Tuning a minibinder against aspartate 1-decarboxylase

The surface this binder covers, on aspartate 1-decarboxylase from Bacteroidota, is mostly a patch of strands carrying tyrosines, a methionine and an arginine, joined by lysine-bearing loops and a piece of helix. The structures and binding effects here are model predictions, and experiments could show something different.

The target sequence is: MHHNILKAKIHTVRVTEANVKYKGSITIDEDLLDAAKIKKYEQLYINNASNGSRIMTYVLPGKRGSGEVCMNGGAALHAKEGDIVHVLAFCSLSDEELDKHIPLVVFTDENNHIESIEEYL

The starting binder, 66 residues long, is: HLTPEERAELIDMAEMQHGFLGMLQEGIEDYRENGGDEGDREDLRILERMFRVTRREFNANMRRLQ

Folding the sequences together gives this model.
């Protein structure tokens, strides 16, 4: 049996840009993606803590060290610059994999730079 | 039969899936029109796979809502 399980969360990043003219996606500083072990084009849930909106989108890597979190196209309809969002990635795990699985949480500072990477108990 | 709570959750999921399908479609069309200017052909295969999976799941959820 396989289960959809939280793989990683990037906790409380600030949206740095919302651009309706780009194709629908989210662009995230690749350092954050590496810390969370998230790959290009991976499906993400974006929970907007500022307005309560929830969407699915796919991710594109942004410039390393930039702190970039850009909501593009259709995703930009759900956020504005300065909004606080949670980024969640899920994975499919077998029963055997689930016994060993520990989700990661990436915590960031006010500039979206990595502050810590924690295991989620 | 779905409880009211189960129905509300399924509607919310279907709405997110529908929005995601639109974003995936845009990405696929952009890649096809621009000849892969920003990626290779594996990128297109990834987007196409996600679209097919998401569409299948969306359609199954819509059938449960009937």
């Amino acid at each position: 049996m396989h289960h959809n399980i939280l793989k990683a969360k990037i906790h409380t990043v600030r949206v740095t840009e919302a651009n309706v003219k780009y194709k629908g996606s989210i662009t995230i500083d690749e350092d954050l993606l590496d810390a969370a072990k998230i790959k290009k084009y991976e499906q993400l849930y974006i929970n907007n803590a500022s307005n309560g909106s929830r969407i699915m989108t796919y991710v594109l890597p942004g410039k390393r060290g930039s702190g970039e979190v850009c909501m593009n196209g259709g995703a930009a309809l759900h956020a504005k610059e300065g909004d606080i969002v949670h980024v969640l990635a899920f994975c499919s795990l077998s029963d055997e994999e689930l016994d060993k699985h520990i989700p990661l949480v990436v915590f960031t500072d006010e500039n979206n730079h990595i502050e810590s990477i924690e295991e989620y108990l | 039969h779905l409880t009211p709570e189960e129905r509300a959750e399924l509607i919310d999921m279907a709405e997110m899936q529908h929005g995601f399908l639109g974003m995936l479609q845009e990405g696929i069309e952009d890649y096809r029109e621009n000849g892969g200017d920003e990626g290779d052909r594996e990128d297109l295969r990834i987007l196409e796979r996600m679209f097919r999976v998401t569409r299948r799941e969306f359609n199954a959820n819509m059938r449960r809502l009937q």

The binder uses two helices. On the first, M16, F20 and M23 cover the target strand from R54 to Y58, while D12 forms a salt bridge with target R54 and E26 hydrogen-bonds to the backbone of target G24. On the second, D43, I46, L47 and M50 gather around target Y41. Each candidate is made from, and compared with, the best design so far, called the incumbent.

Is predicted binding lower or higher after D12Q, G27P and D30Y? Lower, so the starting design stays. Binder Q12 trades the salt bridge with target R54 for a hydrogen bond, and Y30 loses target K23. P27 rests on target Y58, but proline may distort the helix, and binder I46 and L47 lose contact with target Y41 and Y58, respectively.

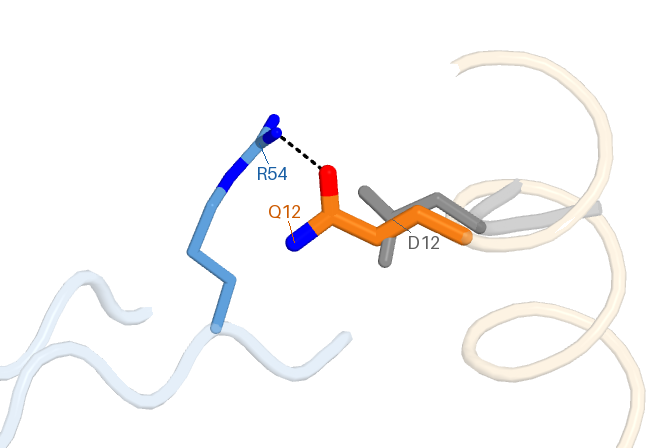
Binder change D12Q beside target R54, with the old side chain gray, the new one orange and the target blue. Each close-up shows one of several predicted models, with close polar atoms joined by dashes; the text counts only contacts that most of the models share.

Would M16Y and M23L hurt how the binder sticks to the target? Yes, they are predicted to hurt badly. Binder M16 lies against target Y45, R54, I55 and M56, and M23 against target G24, T57, G74 and A75. The candidate cannot be placed reliably, so its contacts are unknown. Flexible methionines may fit where a ring or a branched chain cannot.

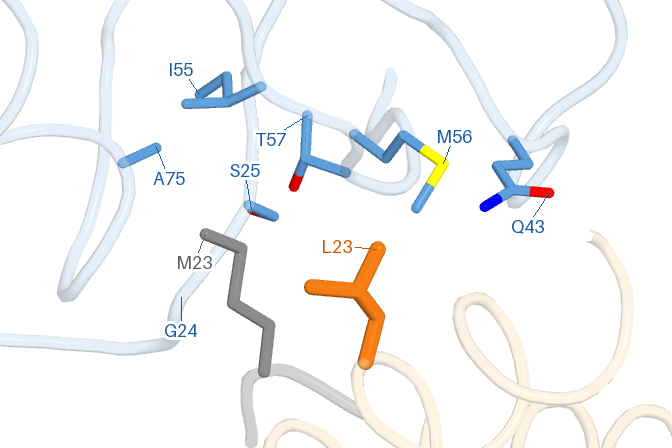
Binder change M23L among target G24, M56, T57 and A75.

Suppose someone swaps in Y31L and E42A. Is that an upgrade for binding? No, the prediction is more of a wash, and neither is kept. Neither original residue holds the target steadily, and L31 only grazes target Y41. Binder I46 slips off that tyrosine at little apparent cost.

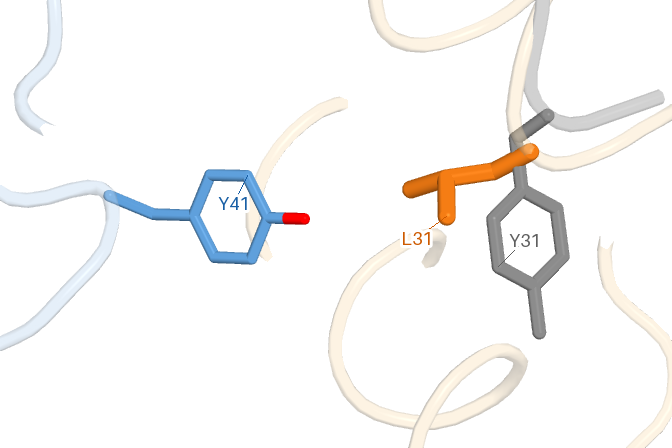
Binder change Y31L beside target Y41.

Does modelled binding fall or rise with M23K and L47I? It falls sharply, and no dependable bound arrangement emerges. Lysine would bring a charge to the uncharged spot around target T57 and A75, while isoleucine reshapes a side chain that lies on target Y41 and Y58. Either could be responsible.

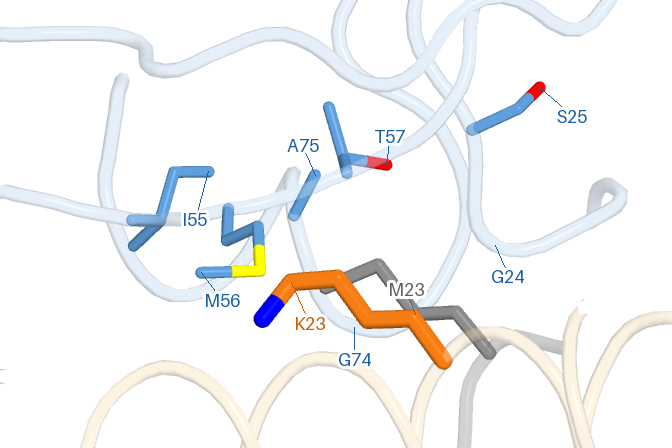
Binder change M23K among target G24, T57, G74 and A75.

Would R32Y and V53R weaken the binder's hold? No, they are expected to help, and this candidate becomes the incumbent. Binder V53 has no lasting target contact, whereas the longer arginine reaches target Q43 and hydrogen-bonds to it. Position 32 stays out of the interface, so the new bond is a plausible explanation, though the changes are not tested separately.

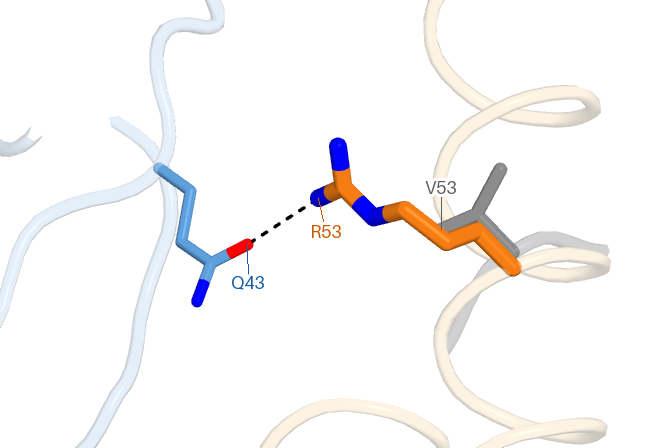
Binder change V53R beside target Q43.

Suppose G27R and I46H go in. Is that an upgrade? Yes, a predicted upgrade, and both carry forward. Binder G27 and I46 only brush the target. Now R27 lies against target Y41 and Y58 and hydrogen-bonds to Y58, while H46 rests on target Y41 and bonds to its backbone. Tyrosines suit partners that can both pack and hydrogen-bond. These gains apparently outweigh the loss of binder D43's salt bridge to target K40 and some packing by binder L47 and M50.

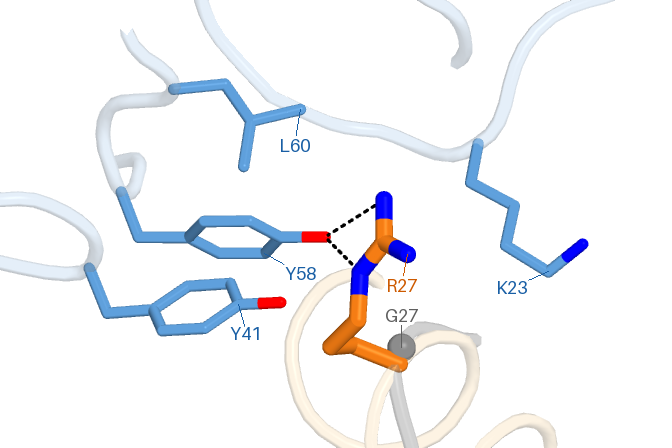
Binder change G27R among target K23, Y41, Y58 and L60.

Is computed binding lower or higher after F20T, E26N and D43I? Much lower, with no trustworthy placement on the target. Binder F20 spans target Q43, M56, T57 and Y58, an area threonine is probably too small to cover. Asparagine may fall short of the target G24 backbone, and isoleucine removes a charge beside target Y41.

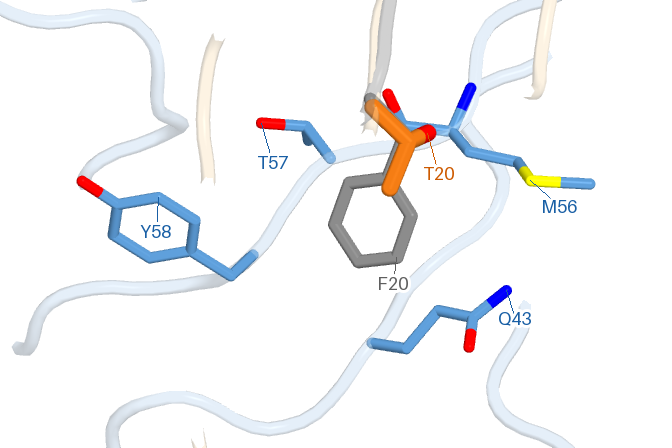
Binder change F20T, laid onto the earlier design's pose, with target Q43, M56, T57 and Y58.

Would M23H and E26Q hurt binding? Yes, severely, according to the prediction, and where this candidate sits is uncertain. Histidine puts a rigid polar ring where methionine nestles against target T57 and A75. Glutamine keeps the length of binder E26 but drops its charge, which may matter beside target K23 and G24.

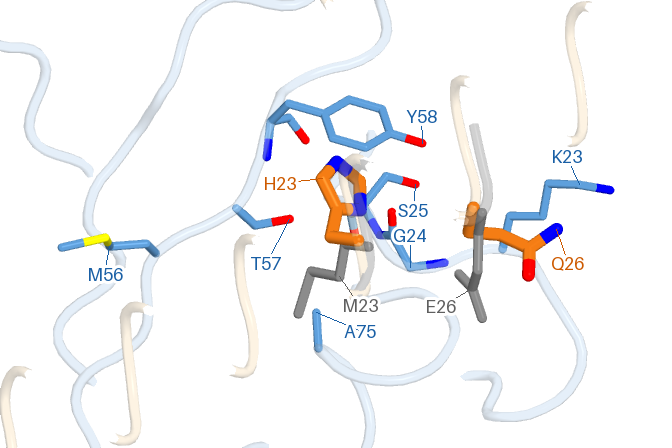
Binder changes M23H and E26Q, laid onto the earlier design's pose, with target K23, G24, T57 and A75.

Say R27G, E29D and D37S are swapped in. Does binding gain? No, it is a modelled downgrade. Glycine gives up the arginine's hold on target Y41 and Y58, and the return of binder D43's salt bridge to target K40 and of L47's contact with target Y58 does not compensate. Binder positions 29 and 37 stay off the target, which suggests that R27 matters.

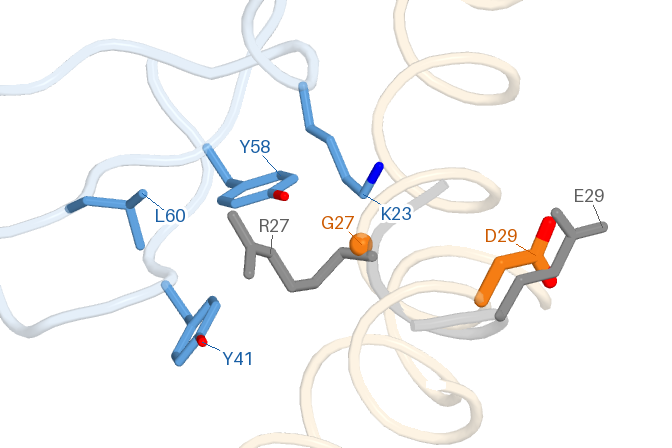
Binder changes R27G and E29D with target K23, Y41, Y58 and L60.

Is binding expected to be weaker or stronger with M23A and L47W? Far weaker, and no reliable complex is predicted. Alanine probably leaves the methionine's space by target G74 and A75 empty, while tryptophan may crowd target Y41, which the leucine already touches.

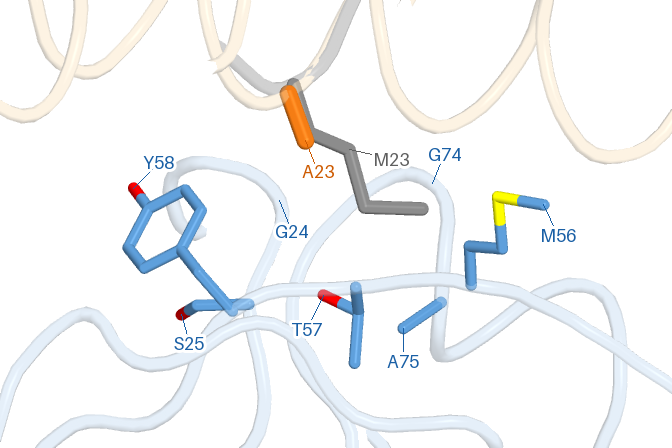
Binder change M23A, laid onto the earlier design's pose, with target G24, T57, G74 and A75.

Would I11A, E15R and Y31L loosen the binder's grip? No, the prediction is that they help, and all three enter the incumbent. Binder E15 has no steady partner, but R15 hydrogen-bonds to the backbone of target R54. Position 11 stays clear of the target, and L31 only skims target Y41, on which binder Y31 rests in the previous incumbent. Since Y31L appears earlier in a neutral pair, R15 is the likeliest contributor.

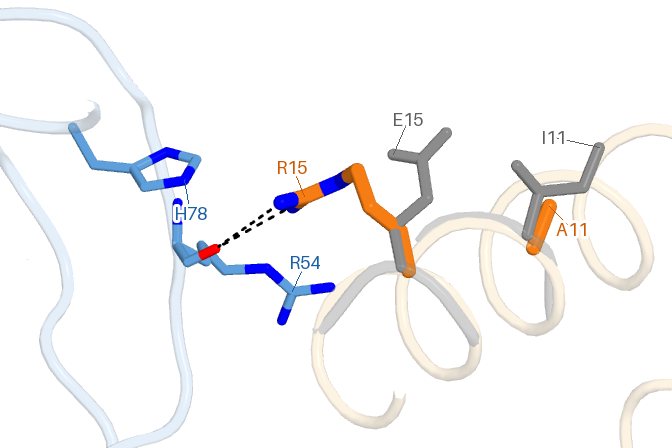
Binder changes E15R and I11A with target R54 and H78.

Suppose the binder takes D12Y, L47F and R53P. Is that an upgrade? No, a predicted downgrade. Y12 packs against target R54 and bonds to its backbone, but position 12's salt bridge and binder R15's backbone bond both go. Proline loses the bond to target Q43 and may strain the second helix. F47 gains target Y58, while binder R27 leaves target Y41.

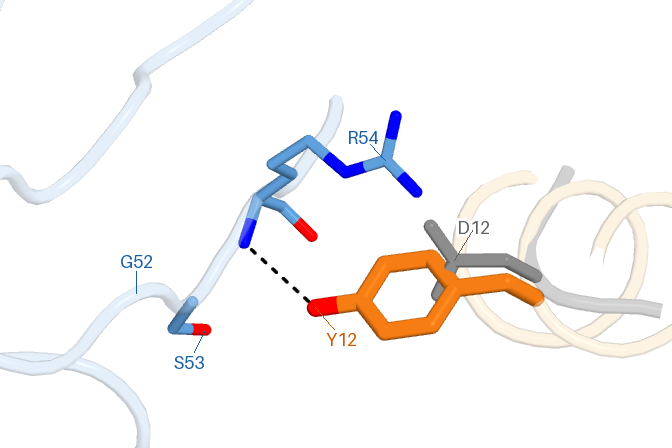
Binder change D12Y beside target G52, S53 and R54.

Is modelled binding lower or higher after M16V and F20S? Far lower. V16 touches the same target residues as methionine, though probably less fully. S20 hydrogen-bonds to target Q43 and still meets M56, but no longer reaches T57 or Y58, and binder M13 comes off target M56. New polar bonds seem a poor exchange for broad nonpolar cover.

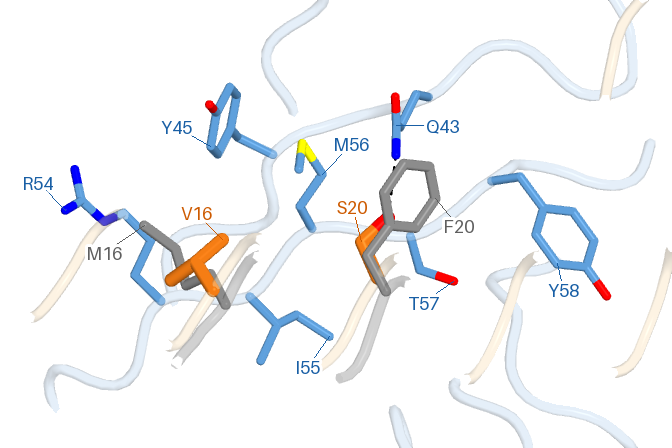
Binder changes M16V and F20S with target Q43, Y45, M56 and Y58.

Would E26V and D43L hurt how the binder sticks? Yes, a large loss is predicted. Valine's side chain cannot hydrogen-bond, and it loses both target K23 and the G24 backbone. Binder R27 now sits near the like charge of target K23, while binder F20 and M23 each shed some contact. L43 still touches target Y41, so position 26 is the stronger suspect.

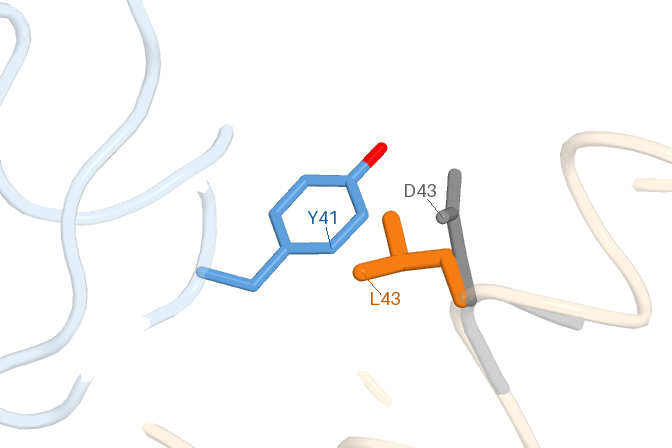
Binder change D43L beside target Y41, with the old binder laid onto the new pose.

What if E9K and D12E are swapped in: is that a step up? No, computed binding is about the same, and the incumbent stays. There, binder E9 and D12 both form salt bridges with target R54. K9 loses its bridge and binder R15 its backbone bond, but E12 keeps the charge pairing. One acid facing this arginine may be enough.

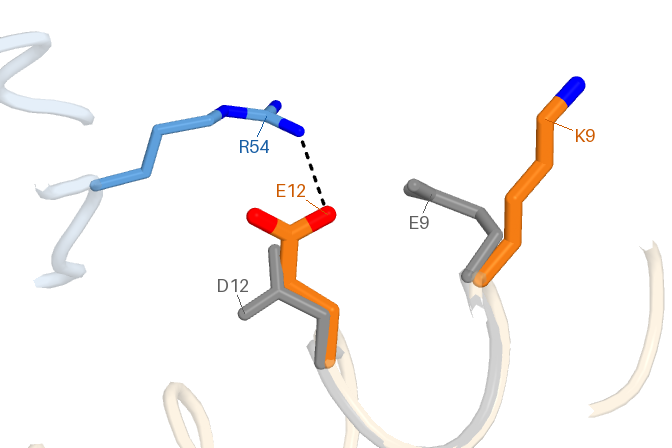
Binder changes D12E and E9K with target R54.

Does predicted binding go down or up with E9R, M16L and F20L? Down. The leucines keep most of the original neighbours, but L20 misses target Y58, which binder M23 and L24 now touch. R9 gives up the bridge to target R54, and binder H46 and R53 lose their hydrogen bonds to target Y41 and Q43. Side-chain shape seems to matter here as well as oiliness.

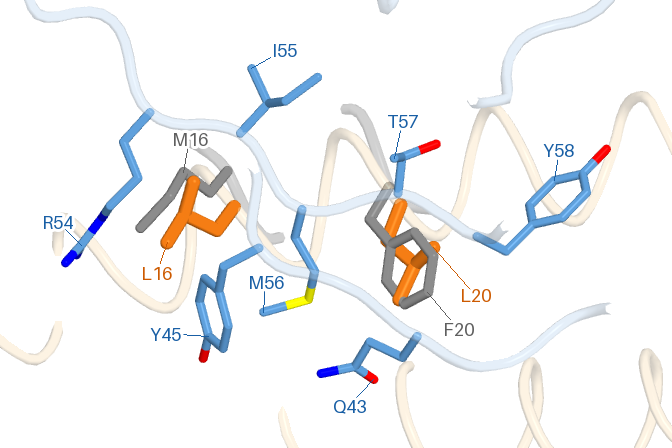
Binder changes M16L and F20L with target Q43, Y45, M56 and Y58.

Would M16F and D43M harm binding? Yes, heavily, in the prediction. F16 keeps target R54 and M56 but loses Y45 and I55, perhaps because a ring cannot bend as methionine does. Binder E9 and R15 also lose their bonds to target R54. M43 adds target L60 to its contact with Y41, and binder E42 pairs with target K40, apparently without making up the difference.

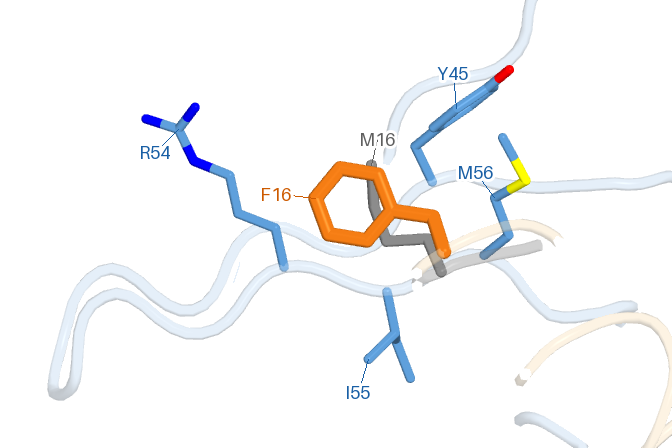
Binder change M16F among target Y45, R54, I55 and M56.

Suppose someone puts in R15E and E26T. Is that an upgrade? No, a steep predicted downgrade. E15 loses the bond to the backbone of target R54. The shorter T26 still touches target K23 but no longer bonds to G24, and binder R27 moves its hydrogen bond from target Y58 to Y41. Both lost backbone bonds may contribute.

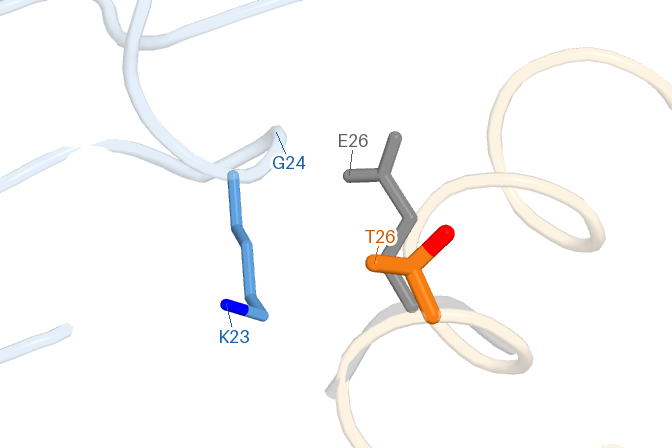
Binder change E26T beside target K23 and G24.

The best design overall carries I11A, E15R, G27R, Y31L, R32Y, I46H and V53R, and is predicted to bind far better than the start, with a confidently modelled interface.

Its sequence is: HLTPEERAELADMARMQHGFLGMLQERIEDLYENGGDEGDREDLRHLERMFRRTRREFNANMRRLQ

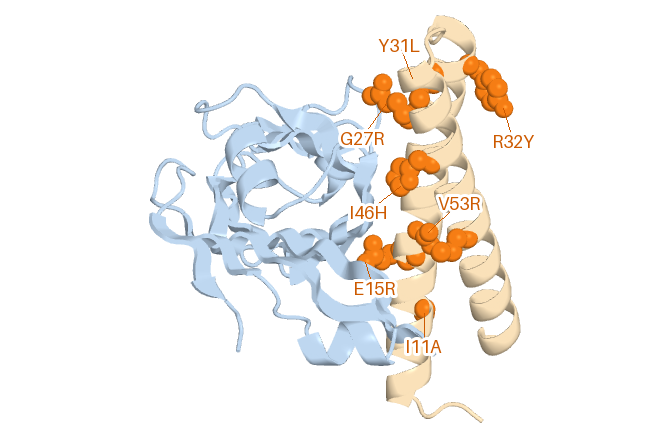
The whole final complex, with the target pale blue, the binder pale orange and side chains that differ from the start as orange spheres.

The predictions favor a nonpolar core of binder M16, F20 and M23: flexible methionines on either side of an aromatic ring, spread over the target strand from R54 to Y58. Around it they favor an acid at binder position 12 facing target R54, and glutamate at 26 reaching target K23 and G24. Gains come with hydrogen-bonding side chains at the rim: binder R15 to the backbone of target R54, R27 to target Y58, H46 to the backbone of target Y41 and R53 to target Q43.

They disfavor shrinking, stiffening or adding polarity to the core, removing the acids at binder positions 12 and 26, placing proline in the helices and making binder D43 nonpolar. Because every candidate combines several changes, each of these preferences is an inference.